Scientist: An arginine sits in a loop of our target, a protease inhibitor from the Brassicaceae, and a nanobody meets it from several sides.

The target is: MSSECAGKNSWPELLGTNGDYAASVIERENSRVDAMVILDGTPVTGDFRCDRVRVRVNRNRIVVQVPTTG

The starting nanobody is: QVQLVESGGGLVQPGGSLRLSCAASGFTFDDYDLNWYRQVPGQGLEWVTSIDDDGDTFYADSVKGRFTVSRDNPKSTVSLQMNSLKPEDTGVYYCMADRLDYDGEKHWGQGTQVTVSS

Predicted starting complex, target first:
Amino acid sequence: MSSECAGKNSWPELLGTNGDYAASVIERENSRVDAMVILDGTPVTGDFRCDRVRVRVNRNRIVVQVPTTG
Amino acid sequence: QVQLVESGGGLVQPGGSLRLSCAASGFTFDDYDLNWYRQVPGQGLEWVTSIDDDGDTFYADSVKGRFTVSRDNPKSTVSLQMNSLKPEDTGVYYCMADRLDYDGEKHWGQGTQVTVSS
Repeated sequence: MSSECAGKNSWPELLGTNGDYAASVIERENSRVDAMVILDGTPVTGDFRCDRVRVRVNRNRIVVQVPTTG
Repeated sequence: QVQLVESGGGLVQPGGSLRLSCAASGFTFDDYDLNWYRQVPGQGLEWVTSIDDDGDTFYADSVKGRFTVSRDNPKSTVSLQMNSLKPEDTGVYYCMADRLDYDGEKHWGQGTQVTVSS
């Protein structure tokens, strides 16, 4: 993945944490992004945005994919 | 249009209790997860608790055992019972509605101030 966005753009350390907690950490660490908790496998738009991080979780709200801007 | 309105904040002594409420309109309340966040002075936004559309609850470690989230779908309200309050619970509390199974829709309230001080 190209790293085209200003500021922190990837949070590998949040894998396996609670997704709601993770979203709050992400927005705290990069005030330019909106972090959204979404169930893994949910259809999403195909566009790319530097101001958006999708936090993919399982049904127990645990992060299952490294959150990144996009 | 979508609206979330928090209420129930105030000043309380350490060890006290408060009950926050959030009244929702403009969307199908039953389909949404409901969340409480707080803005702590000098710090960023912190997740507090969530209750999903099936009624399952999730809590930040810092509030487990002290806070209880609940929802009343017929009244389109979510509530937060806060017991054994501590000064570090001070902040502006926001309710937020989203759906895990749908990309892109987050709805925020305006917030209610909670101050825990002697």

How does the rest of the site look?

Colleague: Numbering each chain sequentially, that is the target's Arg61. The site also includes a strand carrying Val37, Ile38 and Leu39, and charged residues such as Asp20, Glu27, Asp34 and Arg54. All structures and binding changes here come from computation, not experiment.

Scientist: What does Tyr102→Ala do in the nanobody's CDR3? The tyrosine only grazes the target's Ile38 and Thr42.

Colleague: Computed binding is about level, so the starting sequence remains our working design. Alanine grazes the same residues, suggesting that the ring contributes little.

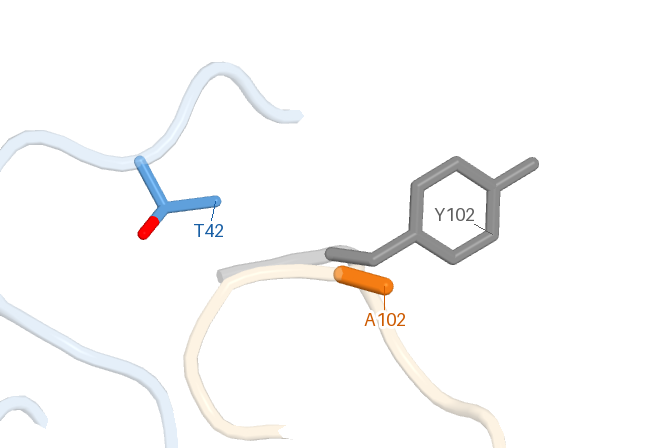
Tyr102→Ala beside target Thr42, with the old side chain gray, the new one orange and the target blue. Each close-up shows one of several predicted models, with close polar atoms joined by dashes; some don't hold up in repeat predictions, and the text doesn't count them.

Scientist: And Asp98→Met, where the CDR3 aspartate brushes the target's Val37?

Colleague: Predicted affinity falls sharply, and no reliable binding mode emerges. That faint contact doesn't explain it; perhaps the aspartate helps shape the loop.

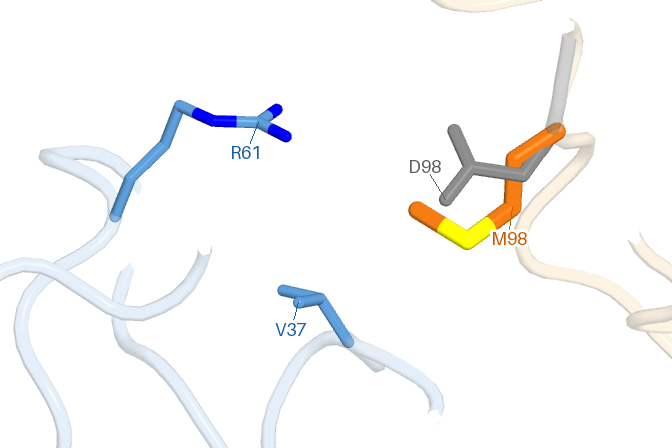
Asp98→Met overlaid on the earlier pose, near target Val37 and Arg61.

Scientist: Suppose we combine Ser50→Thr, Leu100→Asn and Gly104→Ser. Ser50 lightly touches the target's Asp20 and Arg61, and Gly104 its Met36. Leu100 rests against Val37, Ile38, Val57 and Arg61, with hydrogen bonds through backbone atoms to Leu39 and Thr42.

Colleague: That brings a large predicted loss, with no dependable placement. A polar amide among greasy side chains is a plausible cause, but the substitutions can't be separated here.

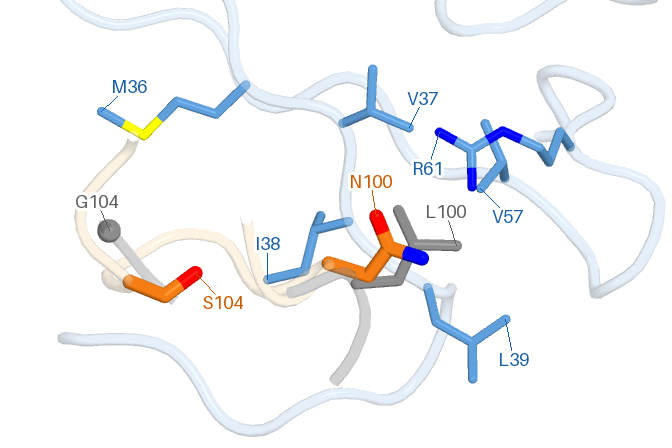
Leu100→Asn and Gly104→Ser overlaid on the earlier pose, with target Met36, Val37, Ile38 and Val57.

Scientist: What about Ser50→Glu, Leu100→Gln and Asp103→Val? Asp103 lies against the target's Ile38 and Val44, hydrogen-bonds to the Thr45 backbone and forms a salt bridge with Arg54.

Colleague: This candidate scores far below the working design in predicted binding, and its position is uncertain. It puts an acid near the target's Asp20, makes position 100 polar and removes Arg54's partner. Any of these could hurt.

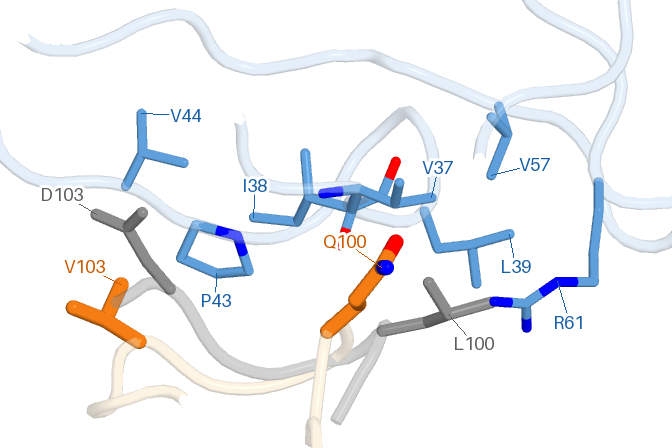
Leu100→Gln and Asp103→Val overlaid on the earlier pose, with target Val37, Ile38, Val44 and Val57.

Scientist: Take Asp56→Gly, Tyr102→Ala and Asp103→Glu. Asp56, in CDR2, has no lasting target contact, and the others sit as before.

Colleague: Computed binding goes up, and this becomes the working design. Glu103 keeps the target's Arg54, Val44 and Thr45 backbone as partners, leaves Ile38 and adds a hydrogen bond to Thr45. Gly56 makes no steady contact, and Ala102 just skims Thr42. The longer acid may reach better, though the gain belongs to the set.

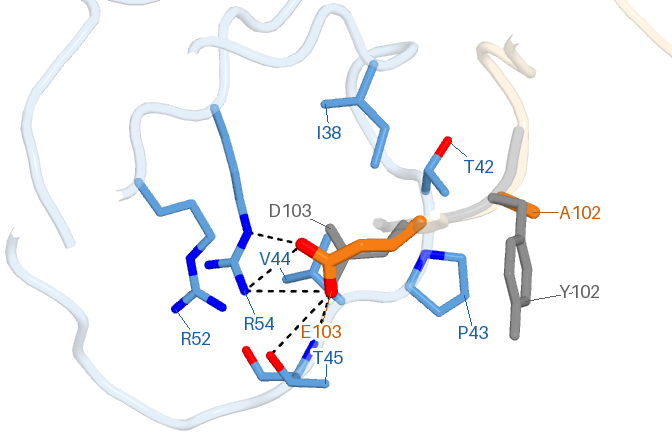
Asp103→Glu and Tyr102→Ala, with target Thr42, Val44, Thr45 and Arg54.

Scientist: How does Leu100→Tyr fare, in the leucine's place against the target's Val37, Ile38 and Val57?

Colleague: The modelled interaction gets much weaker, with no convincing arrangement of the chains. The ring is probably too bulky or too flat for that space.

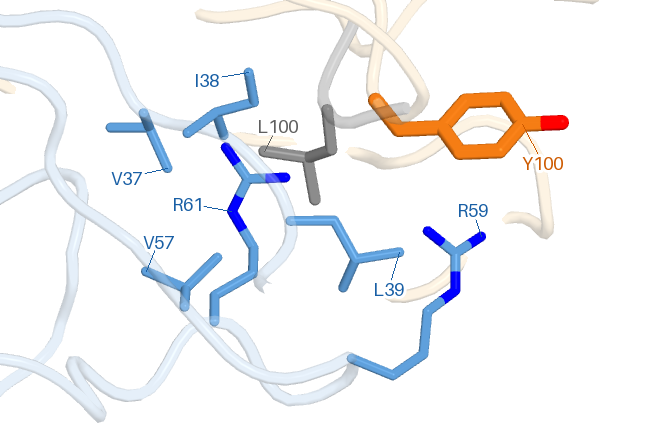
Leu100→Tyr overlaid on the earlier pose, with target Val37, Ile38, Val57 and Arg61.

Scientist: And Ser50→Thr by itself, at the CDR2 serine that grazes the target's Asp20 and Arg61?

Colleague: Predicted affinity rises, so we carry it forward. The contacts stay light and don't explain the gain, though the extra methyl may steady the strand. This also makes threonine an unlikely culprit in the earlier combination.

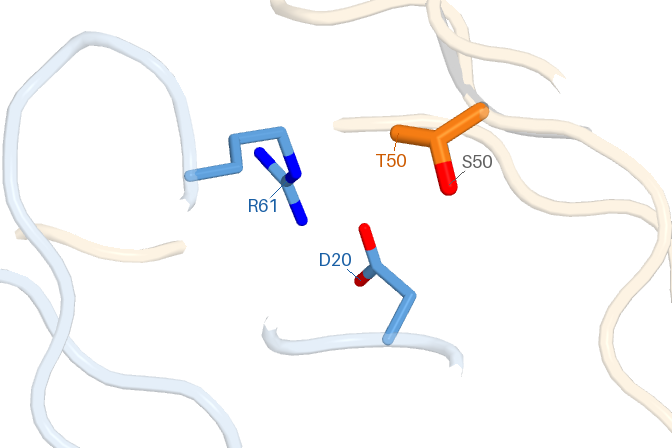
Ser50→Thr beside target Asp20 and Arg61.

Scientist: Consider Phe58→Thr, Leu100→Phe and Gly104→Tyr. Phe58 leans on the target's Asn60 and Arg61, Leu100 now packs against Leu39 too, and Gly104 brushes Met36.

Colleague: Computed binding goes down steeply, without a trustworthy pose. CDR2 loses a ring while CDR3 gains bulk. Crowding at position 100 would fit the tyrosine result, but nothing isolates it.

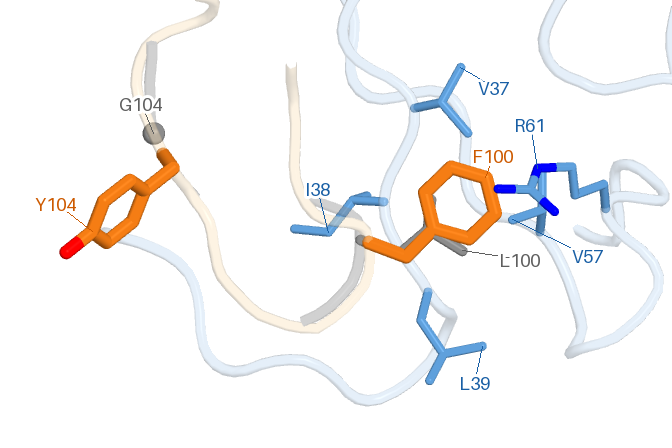
Leu100→Phe and Gly104→Tyr, with target Val37, Ile38, Leu39 and Val57.

Scientist: What happens with Leu100→Asn alone, in that same hydrophobic patch?

Colleague: There is a large predicted loss, and the nanobody finds no clear seat. Asparagine is near leucine in size, so polarity is the likely problem: its amide would shed water to sit among nonpolar groups. This substitution could account for the earlier combination's loss.

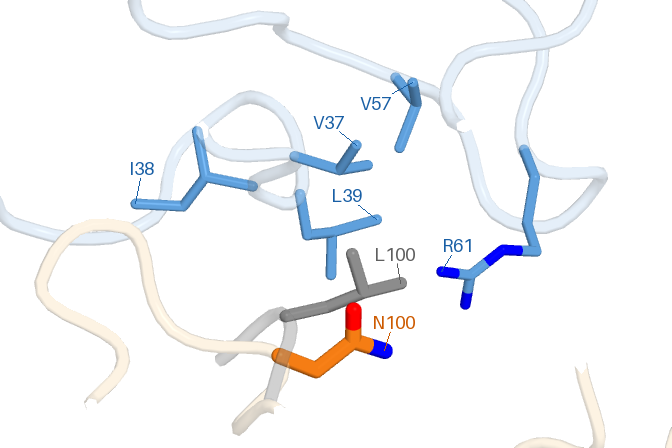
Leu100→Asn overlaid on the earlier pose, with target Val37, Ile38, Leu39 and Val57.

Scientist: And Leu100→Val, facing the same target residues?

Colleague: Predicted affinity falls a long way, again leaving the pose unresolved. Valine is nonpolar, but shorter and branched nearer the backbone. Taken together, the variants suggest that this spot needs both leucine's shape and its hydrophobicity.

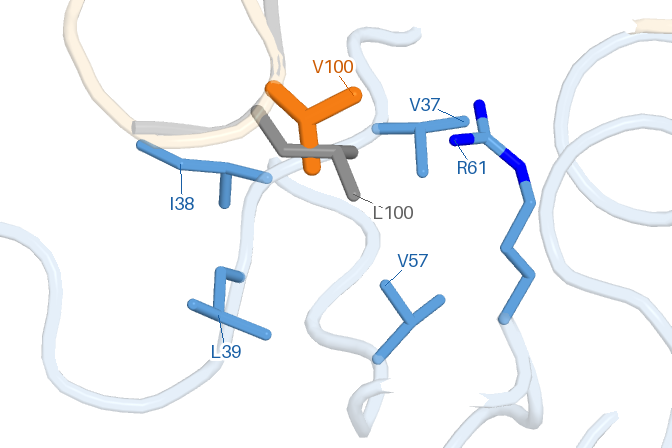
Leu100→Val overlaid on the earlier pose, with target Val37, Ile38, Leu39 and Val57.

Scientist: In CDR1, Asp33 forms a salt bridge with the target's Arg61. What does Asp33→Glu do?

Colleague: The modelled interaction becomes far weaker. Glu33 hardly reaches Arg61, and the bridge is gone. The charge is unchanged, so the extra methylene probably misplaces the carboxylate. The same swap was part of a predicted gain at position 103, so a conservative change has to be judged in its setting.

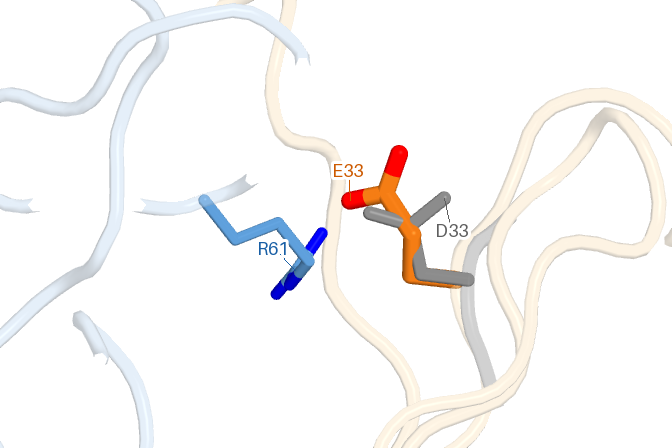
Asp33→Glu beside target Arg61.

Scientist: What about Lys106→Ser in CDR3? The lysine bridges to the target's Glu27 and Asp34, hydrogen-bonds to the Ala35 backbone and lies against Met36.

Colleague: Computed binding goes down. Ser106 holds no steady contact, presumably being too short and uncharged for those acids. Elsewhere, the nanobody's Leu45 loses its backbone hydrogen bond to the target's Arg28, and Leu100 stops packing against the target's Leu39.

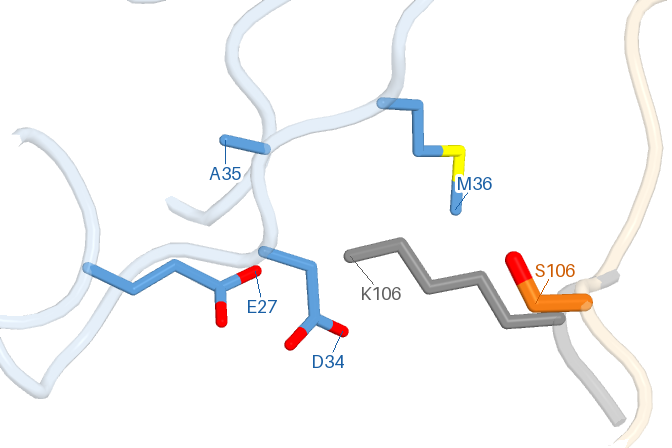
Lys106→Ser, with target Glu27, Asp34, Ala35 and Met36.

Scientist: Now take Asn35→Thr, Phe58→Trp and Lys106→Leu. Asn35 brushes the target's Asp20 and Arg61, Phe58 rests on Asn60 and Arg61, and Lys106 pairs with the acids.

Colleague: In predicted binding it scores well below the working design, with no credible complex. Losing the lysine's charge probably contributes, as with serine, but the other substitutions may add to the damage.

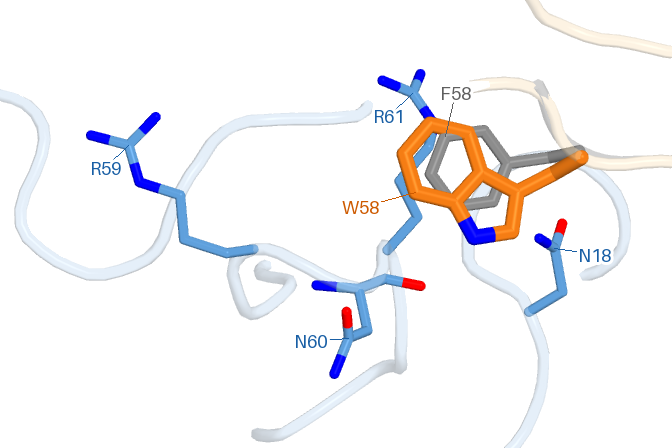
Phe58→Trp overlaid on the earlier pose, with target Asn18, Arg59, Asn60 and Arg61.

Scientist: And Glu103→Ile? The glutamate engages the target's Val44, Thr45 and Arg54.

Colleague: Predicted affinity drops heavily. Ile103 still touches Val44, but the Thr45 hydrogen bonds and Arg54 salt bridge vanish, as does the link from the nanobody's Leu45 to the target's Arg28. Nonpolar packing apparently cannot replace the carboxylate.

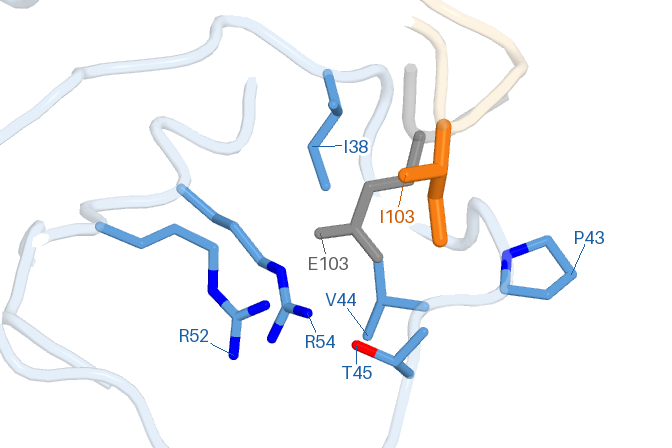
Glu103→Ile, with target Val44, Thr45 and Arg54.

Scientist: How about Asn35→Gln in CDR1, where the asparagine skims the target's Asp20 and Arg61?

Colleague: That gives a predicted gain and becomes the working design. Gln35 itself still makes only slight contact, but the nanobody's Thr50 now hydrogen-bonds to the target's Asp20. The longer amide may help by positioning its neighbour.

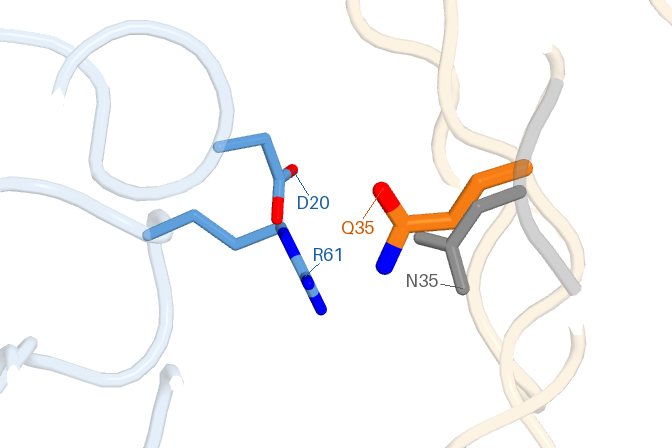
Asn35→Gln beside target Asp20 and Arg61.

Scientist: What comes of Thr50→Tyr, Leu100→Tyr and Asp101→Thr? Thr50 has that hydrogen bond and packs against the target's Arg61, Leu100 fills the hydrophobic patch, and Asp101 grazes Thr42.

Colleague: The modelled interaction weakens greatly, and no pose can be trusted. Tyrosine at position 100 already caused a large predicted loss alone, so we learn little about the other substitutions.

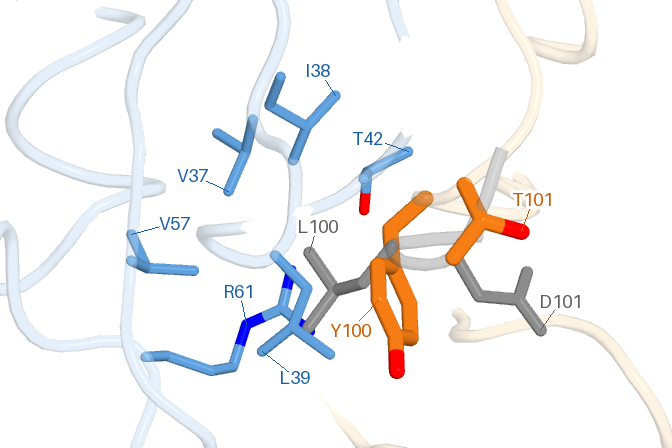
Leu100→Tyr and Asp101→Thr overlaid on the earlier pose, with target Val37, Ile38, Thr42 and Val57.

Scientist: Which design comes out best overall?

Colleague: The one carrying Asn35→Gln, Ser50→Thr, Asp56→Gly, Tyr102→Ala and Asp103→Glu. Its computed binding is far above the start, though confidence in the interface is only moderate.

Its sequence is: QVQLVESGGGLVQPGGSLRLSCAASGFTFDDYDLQWYRQVPGQGLEWVTTIDDDGGTFYADSVKGRFTVSRDNPKSTVSLQMNSLKPEDTGVYYCMADRLDAEGEKHWGQGTQVTVSS

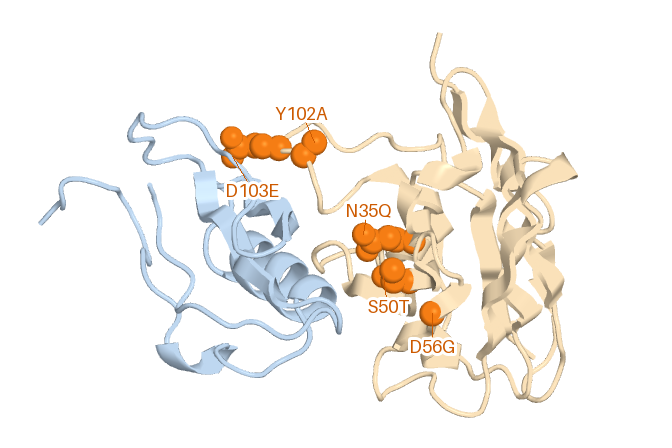
The final complex, with the target pale blue, the nanobody pale orange and the substituted side chains as orange spheres.

Scientist: So what does this target want from a binder?

Colleague: The predictions favor leucine at binder position 100, fitted against the target's Val37, Ile38, Leu39 and Val57, with charges matched around it. That means a short acid, Asp33, for the target's Arg61; an acid at 103, here glutamate, for Arg54 and Thr45; and Lys106 for Glu27 and Asp34. They also favor Thr50 with Gln35 near the target's Asp20.

The nanobody's Trp47 covers the target's Asn18, Asp20 and Tyr21, and its Phe58 lies on Asn60 and Arg61, though neither is tested alone. Position 102 tolerates losing its ring.

The predictions argue against polar, aromatic or shorter side chains at 100, a longer acid at 33, removing the charge at 103 or 106, and methionine in place of Asp98, however slight that aspartate's contact looks.